Biochemist: What surface of the target does the binder cover?

Structural biologist: A mostly helical patch, where hydrophobic side chains lie among charged ones. The target is a putative LAGLIDADG/HNH homing endonuclease from unclassified Caudoviricetes, possibly just one domain of it. Every structure and outcome here is computed, and no binding has been measured.

Biochemist: The target sequence is: MENLELVEGIERSPFLSEKESWIWAAGILEGEGCFSLNKKKDRLNTYISAIHCEMTDEDVIKSLFEIFKVGNYYPIKKRADDIIRKPSWRWTVYKQADVFGVLMKISPYMHSRRKEKISHLIEHLEGRILGS

The starting design, an 84-residue minibinder, is: EEEEEEEEAKEFFRERIRRFERLLGKAKNPKQYPDLFEFLLSLMSASGNKRISKAAEGFSPYRSNPSKAKSAAKFIIKFLAKNQ

Structure prediction before any mutation:
């Protein structure tokens, strides 16, 4: 009984298909996402890619995690003390194959400026396979 | 337009498959095979095709066996090519 409702609740995505969920996620990540390519101290200009999204809206962040099924999501306390505003929530993806997978799913639906940055990340990830 | 958007997504995916086939052919170092396999599984999951995505789950156990990862990748690329 509880499993039926819980499964339906988890599957109560407003989406009719996976494609629709990726389009929705692309919109969220266009506005609220961070696509980083961080330089390592590696002398070969090696970069490490990551995806982050932080919002006070827990349901949005949880949805990102459930749509892509990779990375982690967790609450972030904005202050050291207990007396704070609502905590924010963060979804992060650091495993490079998982970053690649997320980018493959959303890139067709991103807008031109963000799409260009994502293309750089994709090329970096592909080059990493060959040791570039 | 929904048809144009879907066609762009299919072409994006098809181009990624072509690039991946070239990467597989250039991968000479056995240490590259586990990473190559992981990226290929991620690509399969992004195909938008449920059968392909399901197949990726079935190939997941090969990620712990690098010696077989390249053979599995060759099979997967051939499988993906059926969706030309």
């Amino acid at each position: 009984m509880e499993n039926l409702e819980l499964v339906e609740g988890i599957e109560r995505s407003p989406f009719l298909s996976e494609k629709e969920s990726w389009i929705w996620a692309a919109g969220i990540l266009e506005g609220e996402g961070c696509f980083s390519l961080n330089k390592k101290k590696d002398r070969l200009n090696t970069y490490i890619s990551a995806i982050h999204c932080e919002m006070t809206d827990e349901d949005v962040i949880k949805s990102l995690f459930e749509i892509f099924k990779v990375g982690n999501y967790y609450p972030i306390k904005k202050r050291a003390d207990d007396i704070i505003r609502k905590p924010s929530w963060r979804w992060t993806v650091y495993k490079q194959a998982d970053v690649f997978g997320v980018l493959m799913k959303i890139s067709p639906y991103m807008h031109s400026r963000r799409k260009e940055k994502i293309s750089h990340l994709i090329e970096h990830l592909e080059g990493r396979i060959l040791g570039s | 337009e929904e048809e144009e958007e879907e066609e762009e997504a299919k072409e994006f995916f098809r181009e990624r498959i072509r690039r991946f086939e070239r990467l597989l052919g250039k991968a000479k170092n056995p240490k590259q095979y586990p990473d190559l396999f992981e990226f290929l599984l991620s690509l399969m999951s992004a195909s938008g095709n449920k059968r392909i995505s399901k197949a990726a789950e079935g190939f997941s156990p090969y990620r712990s066996n690098p010696s077989k990862a390249k053979s599995a990748a060759k099979f997967i690329i051939k499988f993906l090519a059926k969706n030309q």

How do they meet?

Structural biologist: Through the binder's first two helices. The first places Phe12 against the target's Met104 and Pro108, and the second places Phe39 against its Phe100 and Ile129. Each round alters the binder and is compared with the current lead, initially this design.

Biochemist: What happens with valine in place of Phe39 and asparagine in place of Lys50?

Structural biologist: Predicted affinity decreases sharply, and no reliable complex emerges. Phe39, on the second helix, lies against the target's Gln96, Ala97, Phe100, Leu125 and Ile129, while Lys50, on the third, has no lasting contact. Valine is probably too small to span that patch, though the replacements are not separated.

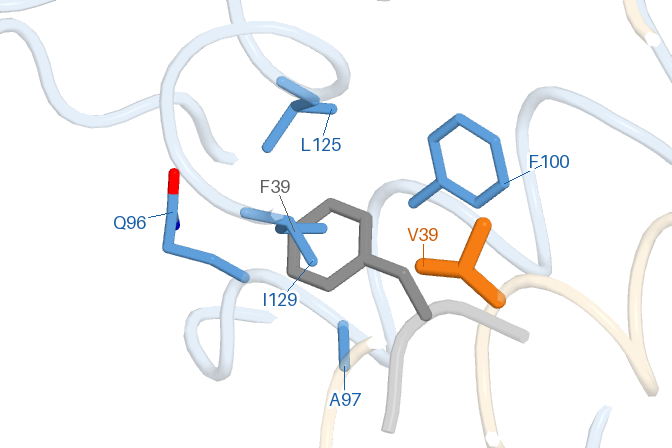
Valine in place of Phe39 near target Phe100, Leu125 and Ile129, with the old side chain gray, the new one orange and target residues blue. Here and below, any dashes link polar atoms that lie close in one sampled model; the description keeps to bonds found in a majority of the models.

Biochemist: And phenylalanine in place of Leu23, on the first helix?

Structural biologist: Predicted affinity is essentially unchanged. The ring rests on the target's Glu126 and Leu130, just as leucine does, so the extra bulk seems tolerated but unrewarded. Leucine stays.

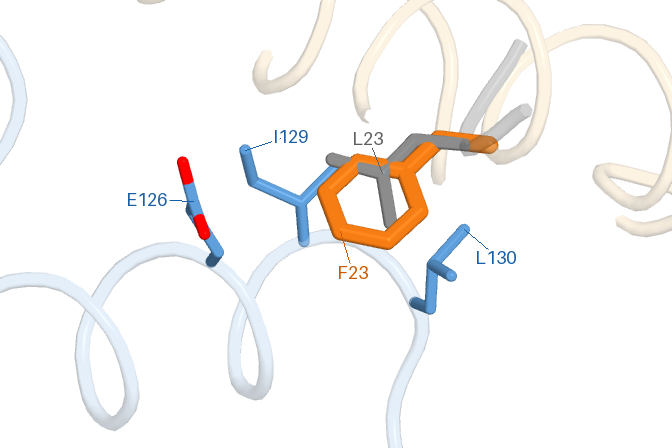
Phenylalanine in place of Leu23, with target Glu126, Ile129 and Leu130.

Biochemist: What about alanine in place of Glu5?

Structural biologist: Again, predicted affinity holds steady. Glu5, early in the first helix, only grazes the target's Tyr109, so little is given up when alanine loses touch. The starting design remains the current lead.

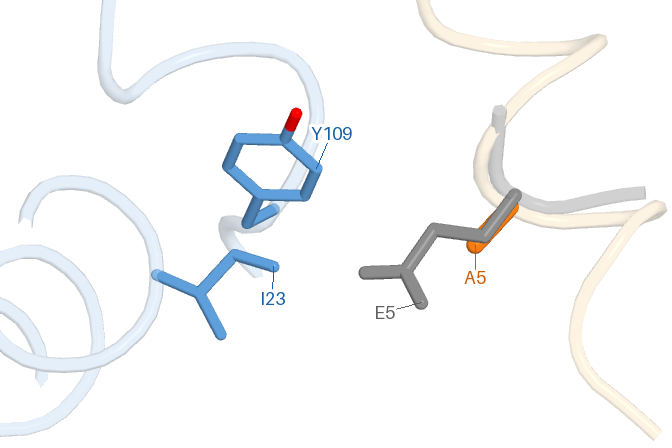
Alanine in place of Glu5, with target Ile23 and Tyr109.

Biochemist: Suppose that same replacement comes with methionine in place of Glu38?

Structural biologist: Then predicted affinity decreases. Since the alanine alone is neutral, suspicion falls on position 38 in the second helix. Glutamate there forms a salt bridge with the target's Lys95, whereas uncharged methionine merely brushes its Ala97. Neither is kept.

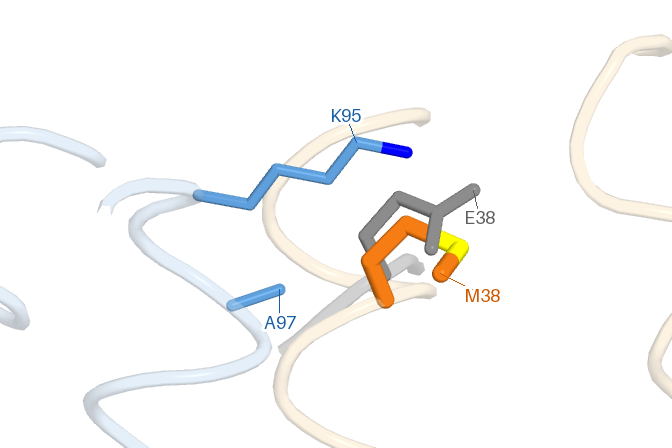
Methionine in place of Glu38, with target Lys95 and Ala97.

Biochemist: How about aspartate in place of Glu6 and glutamine in place of Arg16?

Structural biologist: Predicted affinity increases, and this becomes the current lead. Both sit on the first helix. Aspartate keeps the salt bridge to the target's Lys19 with a shorter side chain. Glutamine stays against target Met104 but gives up arginine's contact with Ile122 and its salt bridge to Glu126. The contacts don't explain the gain, and neither replacement can claim it alone.

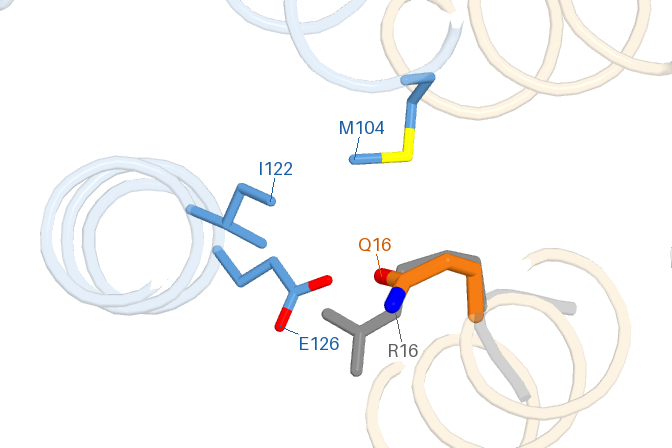
Glutamine in place of Arg16, with target Met104, Ile122 and Glu126.

Biochemist: What follows from histidine in place of Phe39 and methionine in place of Ala46?

Structural biologist: A large decrease in predicted affinity, with no trustworthy pose. Histidine puts a smaller, more polar ring where phenylalanine covers a hydrophobic patch. Further along the second helix, Ala46 sits against the target's Met104 and Lys105, where methionine may not fit. Either could be responsible, and both are dropped.

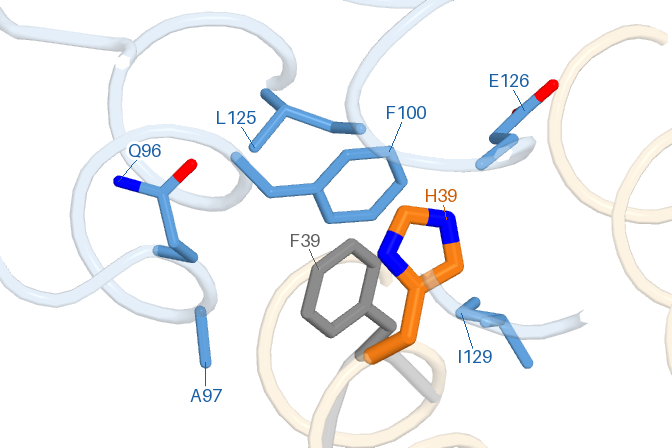
Histidine in place of Phe39, laid onto the earlier design's pose, with target Phe100, Leu125 and Ile129.

Biochemist: And threonine in place of Asp35, with methionine in place of Glu38?

Structural biologist: Predicted affinity barely moves, so the current lead stands. On the second helix, position 35 trades a hydrogen bond to the target's Ser132 for contact with its Ile129. Glu38 already lacks its salt bridge in this lead and, like methionine, only skims target Ala97. That may be why the methionine now brings no evident penalty.

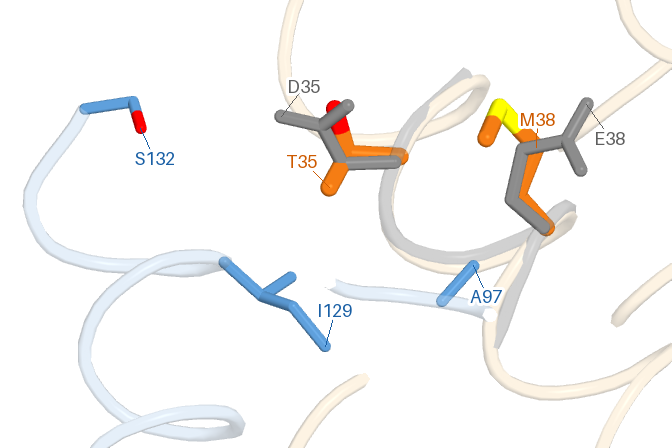
Threonine in place of Asp35 and methionine in place of Glu38, with target Ala97, Ile129 and Ser132.

Biochemist: What of glutamine in place of Phe12 and tyrosine in place of Phe39?

Structural biologist: Predicted affinity decreases steeply, and the pair is discarded. Phe12 nestles among the target's Met104, Ser107, Pro108 and Ile122, whereas polar glutamine hardly reaches Pro108 and Lys115. Tyrosine retains target Phe100 and Ile129 and hydrogen-bonds to Glu126, but loses Gln96, Ala97 and Leu125. Poorer hydrophobic packing at either site could account for it.

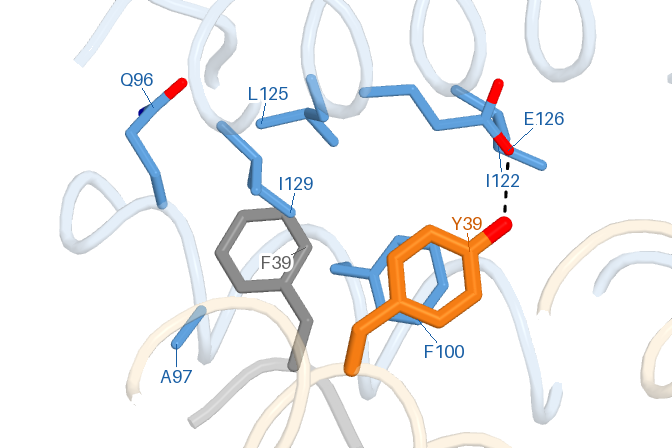
Tyrosine in place of Phe39, with target Phe100, Leu125, Glu126 and Ile129.

Biochemist: Next, phenylalanine in place of Ala27 and glutamine in place of Glu38?

Structural biologist: Together they decrease predicted affinity and are left behind. Ala27, in the loop after the first helix, lightly touches the target's Leu130, and the new ring settles on its Ile129. Position 38 keeps its faint contact with target Ala97, but the binder's Asp35 loses its hydrogen bond to Ser132. Added hydrophobic contact evidently guarantees nothing.

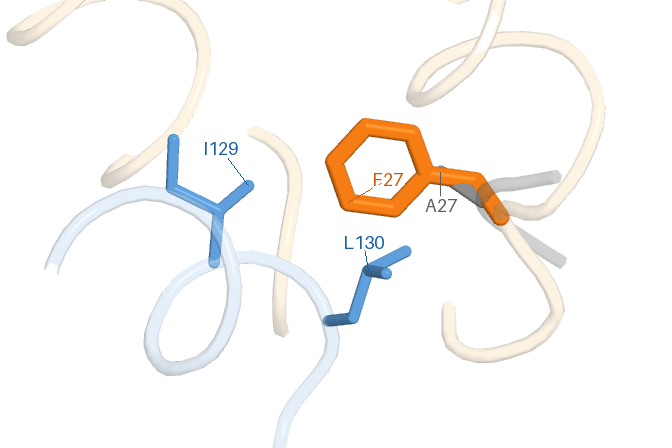
Phenylalanine in place of Ala27, with target Ile129 and Leu130.

Biochemist: How does the design fare with proline in place of Glu5 and arginine in place of Asp35?

Structural biologist: Predicted affinity increases, giving a new current lead. Arginine gives up the bond to the target's Ser132, but its long side chain lies along Ile129 and hydrogen-bonds to the backbone of Arg128. Proline, often tolerated near a helix's start, just touches target Lys19, where Glu5 has no steady partner. Salt bridges also appear from binder Glu8 to target Lys115 and from binder Arg22 to target Glu126. The credit cannot be divided.

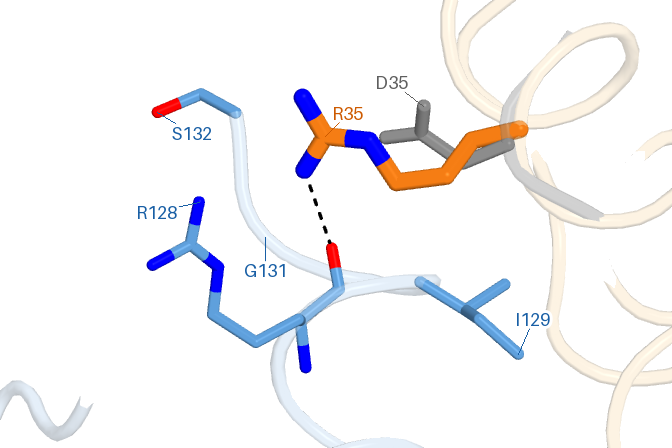
Arginine in place of Asp35, with target Arg128, Ile129 and Ser132.

Biochemist: What about threonine in place of Phe12 and alanine in place of Lys26?

Structural biologist: Predicted affinity decreases greatly, so neither is retained. The binder shifts, with threonine meeting the target's Trp22, Met104 and Lys105 and leaving Ser107, Pro108 and Ile122. At the first helix's far end, alanine scarcely reaches target Leu130, on which Lys26 rests. Losing the ring may unseat the helix, though the lysine could matter too.

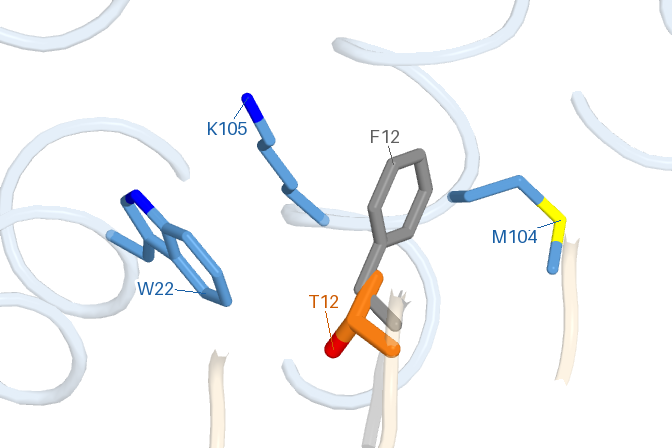
Threonine in place of Phe12, the old binder laid onto the new pose, with target Trp22, Met104 and Lys105.

Biochemist: And isoleucine in place of Leu43?

Structural biologist: This single replacement increases predicted affinity and joins the current lead. Leucine, on the second helix, contacts the target's Met104, while isoleucine reaches Phe100 as well. The binder's Ser42 also gains contact with Phe100, although its Phe20 loses it. The two side chains are equal in size, so branching nearer the backbone probably suits this surface better.

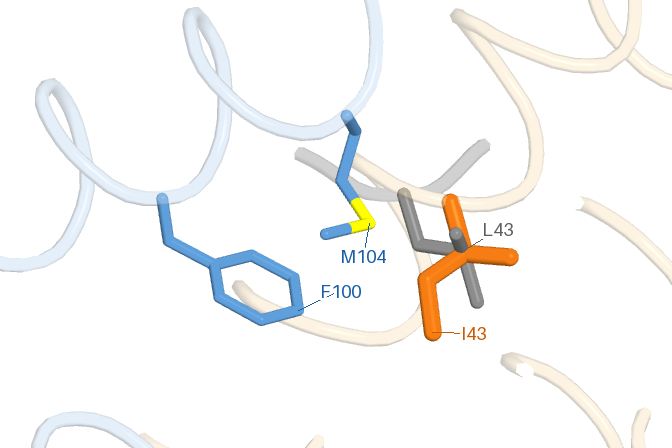
Isoleucine in place of Leu43, with target Phe100 and Met104.

Biochemist: What does valine in place of Ile52 do?

Structural biologist: It decreases predicted affinity, so isoleucine stays. Neither residue has a stable contact with the target from this third-helix position, so the interface offers no explanation. The smaller side chain might support the binder's own fold less well.

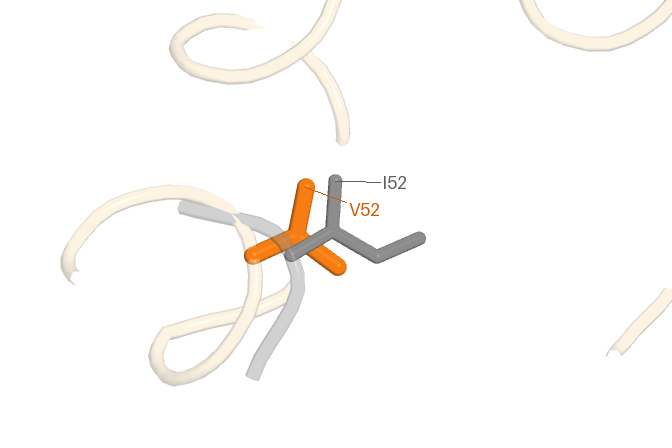
Valine in place of Ile52, with no target residue close enough to be drawn.

Biochemist: How about methionine in place of Phe12 and lysine in place of Pro66?

Structural biologist: There is a large decrease in predicted affinity, and the current lead is unchanged. Methionine holds on to the target's Ser107 and Pro108 but loses Met104 and Ile122. Position 66, on the fourth helix, stays off the interface either way, making the lost ring the likelier cause.

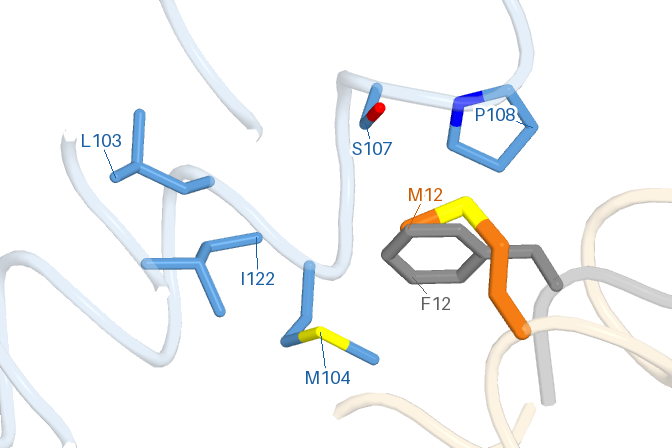
Methionine in place of Phe12, with target Met104, Ser107, Pro108 and Ile122.

Biochemist: And that methionine with isoleucine in place of Leu36?

Structural biologist: Predicted affinity again decreases sharply, and both are set aside. On the second helix, isoleucine preserves leucine's contact with the target's Ile129. Methionine now reaches target Met104 but still misses Ile122, suggesting that a flexible chain cannot fill the space as a flat ring does.

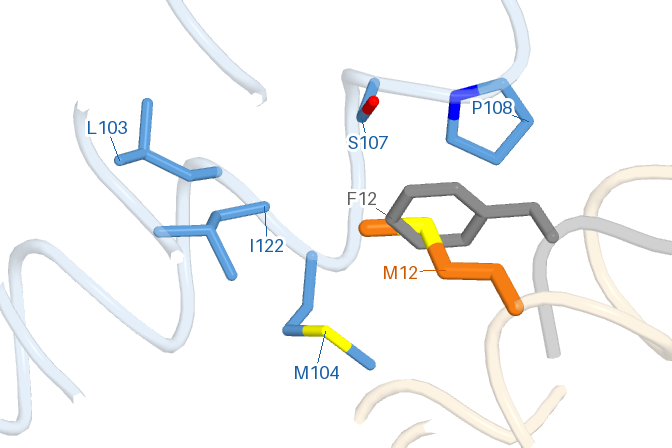
Methionine in place of Phe12, with target Leu103, Met104 and Ile122.

Biochemist: What if its partner is leucine in place of Met44?

Structural biologist: The decrease in predicted affinity is large here too, and the binder finds no dependable placement. Met44, on the second helix, has no persistent target contact to lose. Methionine at position 12 is never tested alone, but similar losses with different partners point to it. Phe12 and Met44 remain.

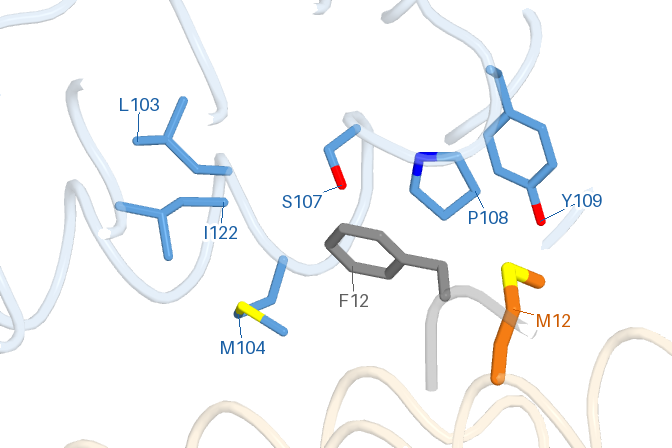
Methionine in place of Phe12, with target Met104, Pro108, Tyr109 and Ile122.

Biochemist: What comes of arginine in place of Glu8 and serine in place of Gln16?

Structural biologist: No appreciable change in predicted affinity, so neither is adopted. On the first helix, Glu8 by now only brushes the target's Pro108. Arginine lies against it and hydrogen-bonds to the backbones of Pro108 and Met110, but brings positive charge near Lys115. Serine loses most of glutamine's contact with target Met104. Gains and losses may cancel.

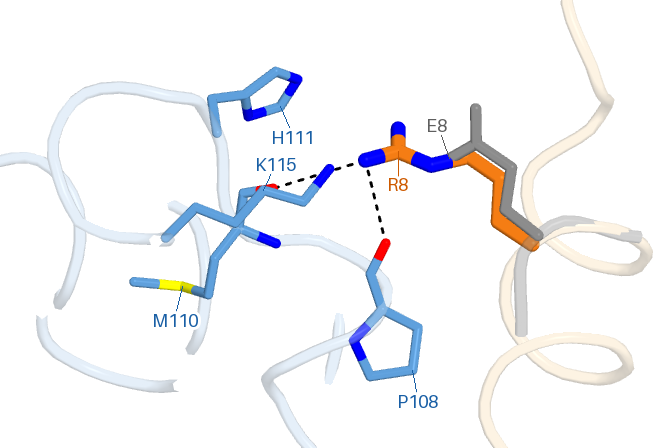
Arginine in place of Glu8, with target Pro108, Met110 and Lys115.

Biochemist: And tyrosine in place of Ala27, with methionine in place of Ser42?

Structural biologist: Predicted affinity decreases drastically, leaving no credible pose, and neither is kept. Ser42, on the second helix, sits against the target's Phe100, and the loop's Ala27 is just within reach of its Leu130. Both replacements add bulk, so crowding at either site is plausible.

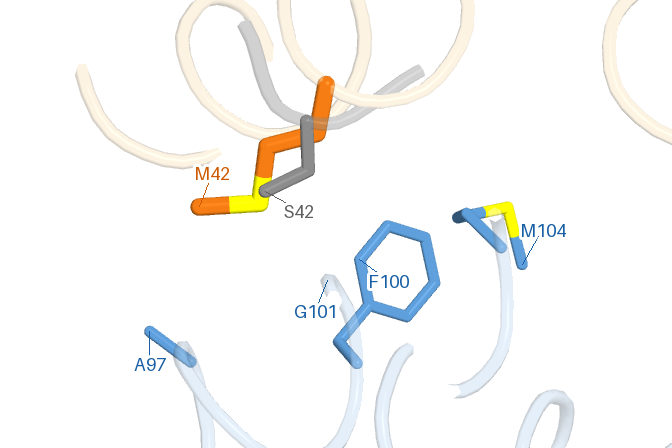
Methionine in place of Ser42, with target Ala97, Phe100, Gly101 and Met104.

Biochemist: What about glutamate in place of Asp6 and glutamate in place of Lys82?

Structural biologist: Predicted affinity decreases, and the current lead holds. Position 6 bridges to the target's Lys19 with either acid, and position 82, on the fourth helix, has no regular target contact before or after. Elsewhere, binder Phe20 gains contacts while Gln32 and Phe39 lose some. Aspartate may be preferable, as the earlier round with it hints, but the contacts don't settle the cause.

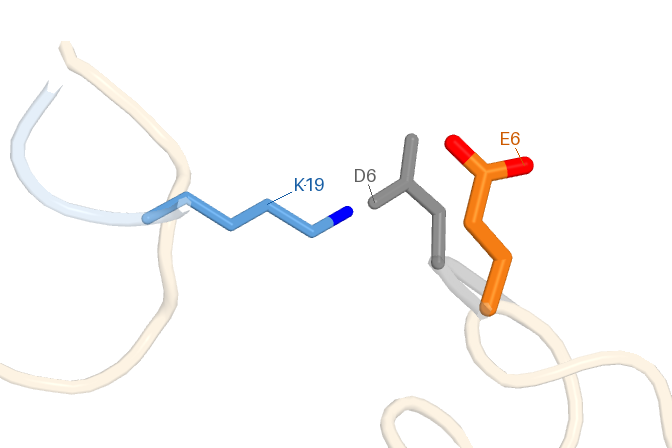
Glutamate in place of Asp6, with target Lys19.

Biochemist: Which design is best overall?

Structural biologist: The one carrying proline in place of Glu5, aspartate in place of Glu6, glutamine in place of Arg16, arginine in place of Asp35 and isoleucine in place of Leu43. Its predicted affinity is far above that of the start, and its interface is modelled with confidence.

Its sequence is: EEEEPDEEAKEFFREQIRRFERLLGKAKNPKQYPRLFEFLLSIMSASGNKRISKAAEGFSPYRSNPSKAKSAAKFIIKFLAKNQ

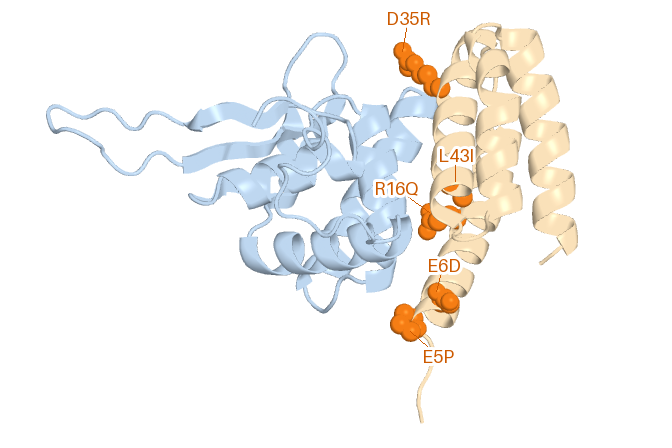
The final complex, with the target pale blue, the binder pale orange and the side chains that differ from the start as orange spheres.

Biochemist: So what does this target want from a binder?

Structural biologist: The predictions favor two phenylalanine anchors: Phe12 against the target's Met104, Ser107, Pro108 and Ile122, and Phe39 against its Phe100, Leu125, Glu126 and Ile129. Every variant altering either fares far worse, though always with a second replacement. Isoleucine at binder position 43, reaching target Phe100 and Met104, is the only gain traced to a single replacement.

Around that core, the best design lays Leu23 and Lys26 on the target's Leu130, and Arg35 and Leu36 on its Ile129. Its Gln32 hydrogen-bonds to the nearby target backbone, its Gln16 rests on Met104, and its Asp6 and Arg19 pair with target Lys19 and Glu126.

The predictions argue against smaller, flexible or polar substitutes for the anchors and, more tentatively, against bulk at binder positions 27, 42 and 46. They also favor keeping Ile52, even though it lies away from the target.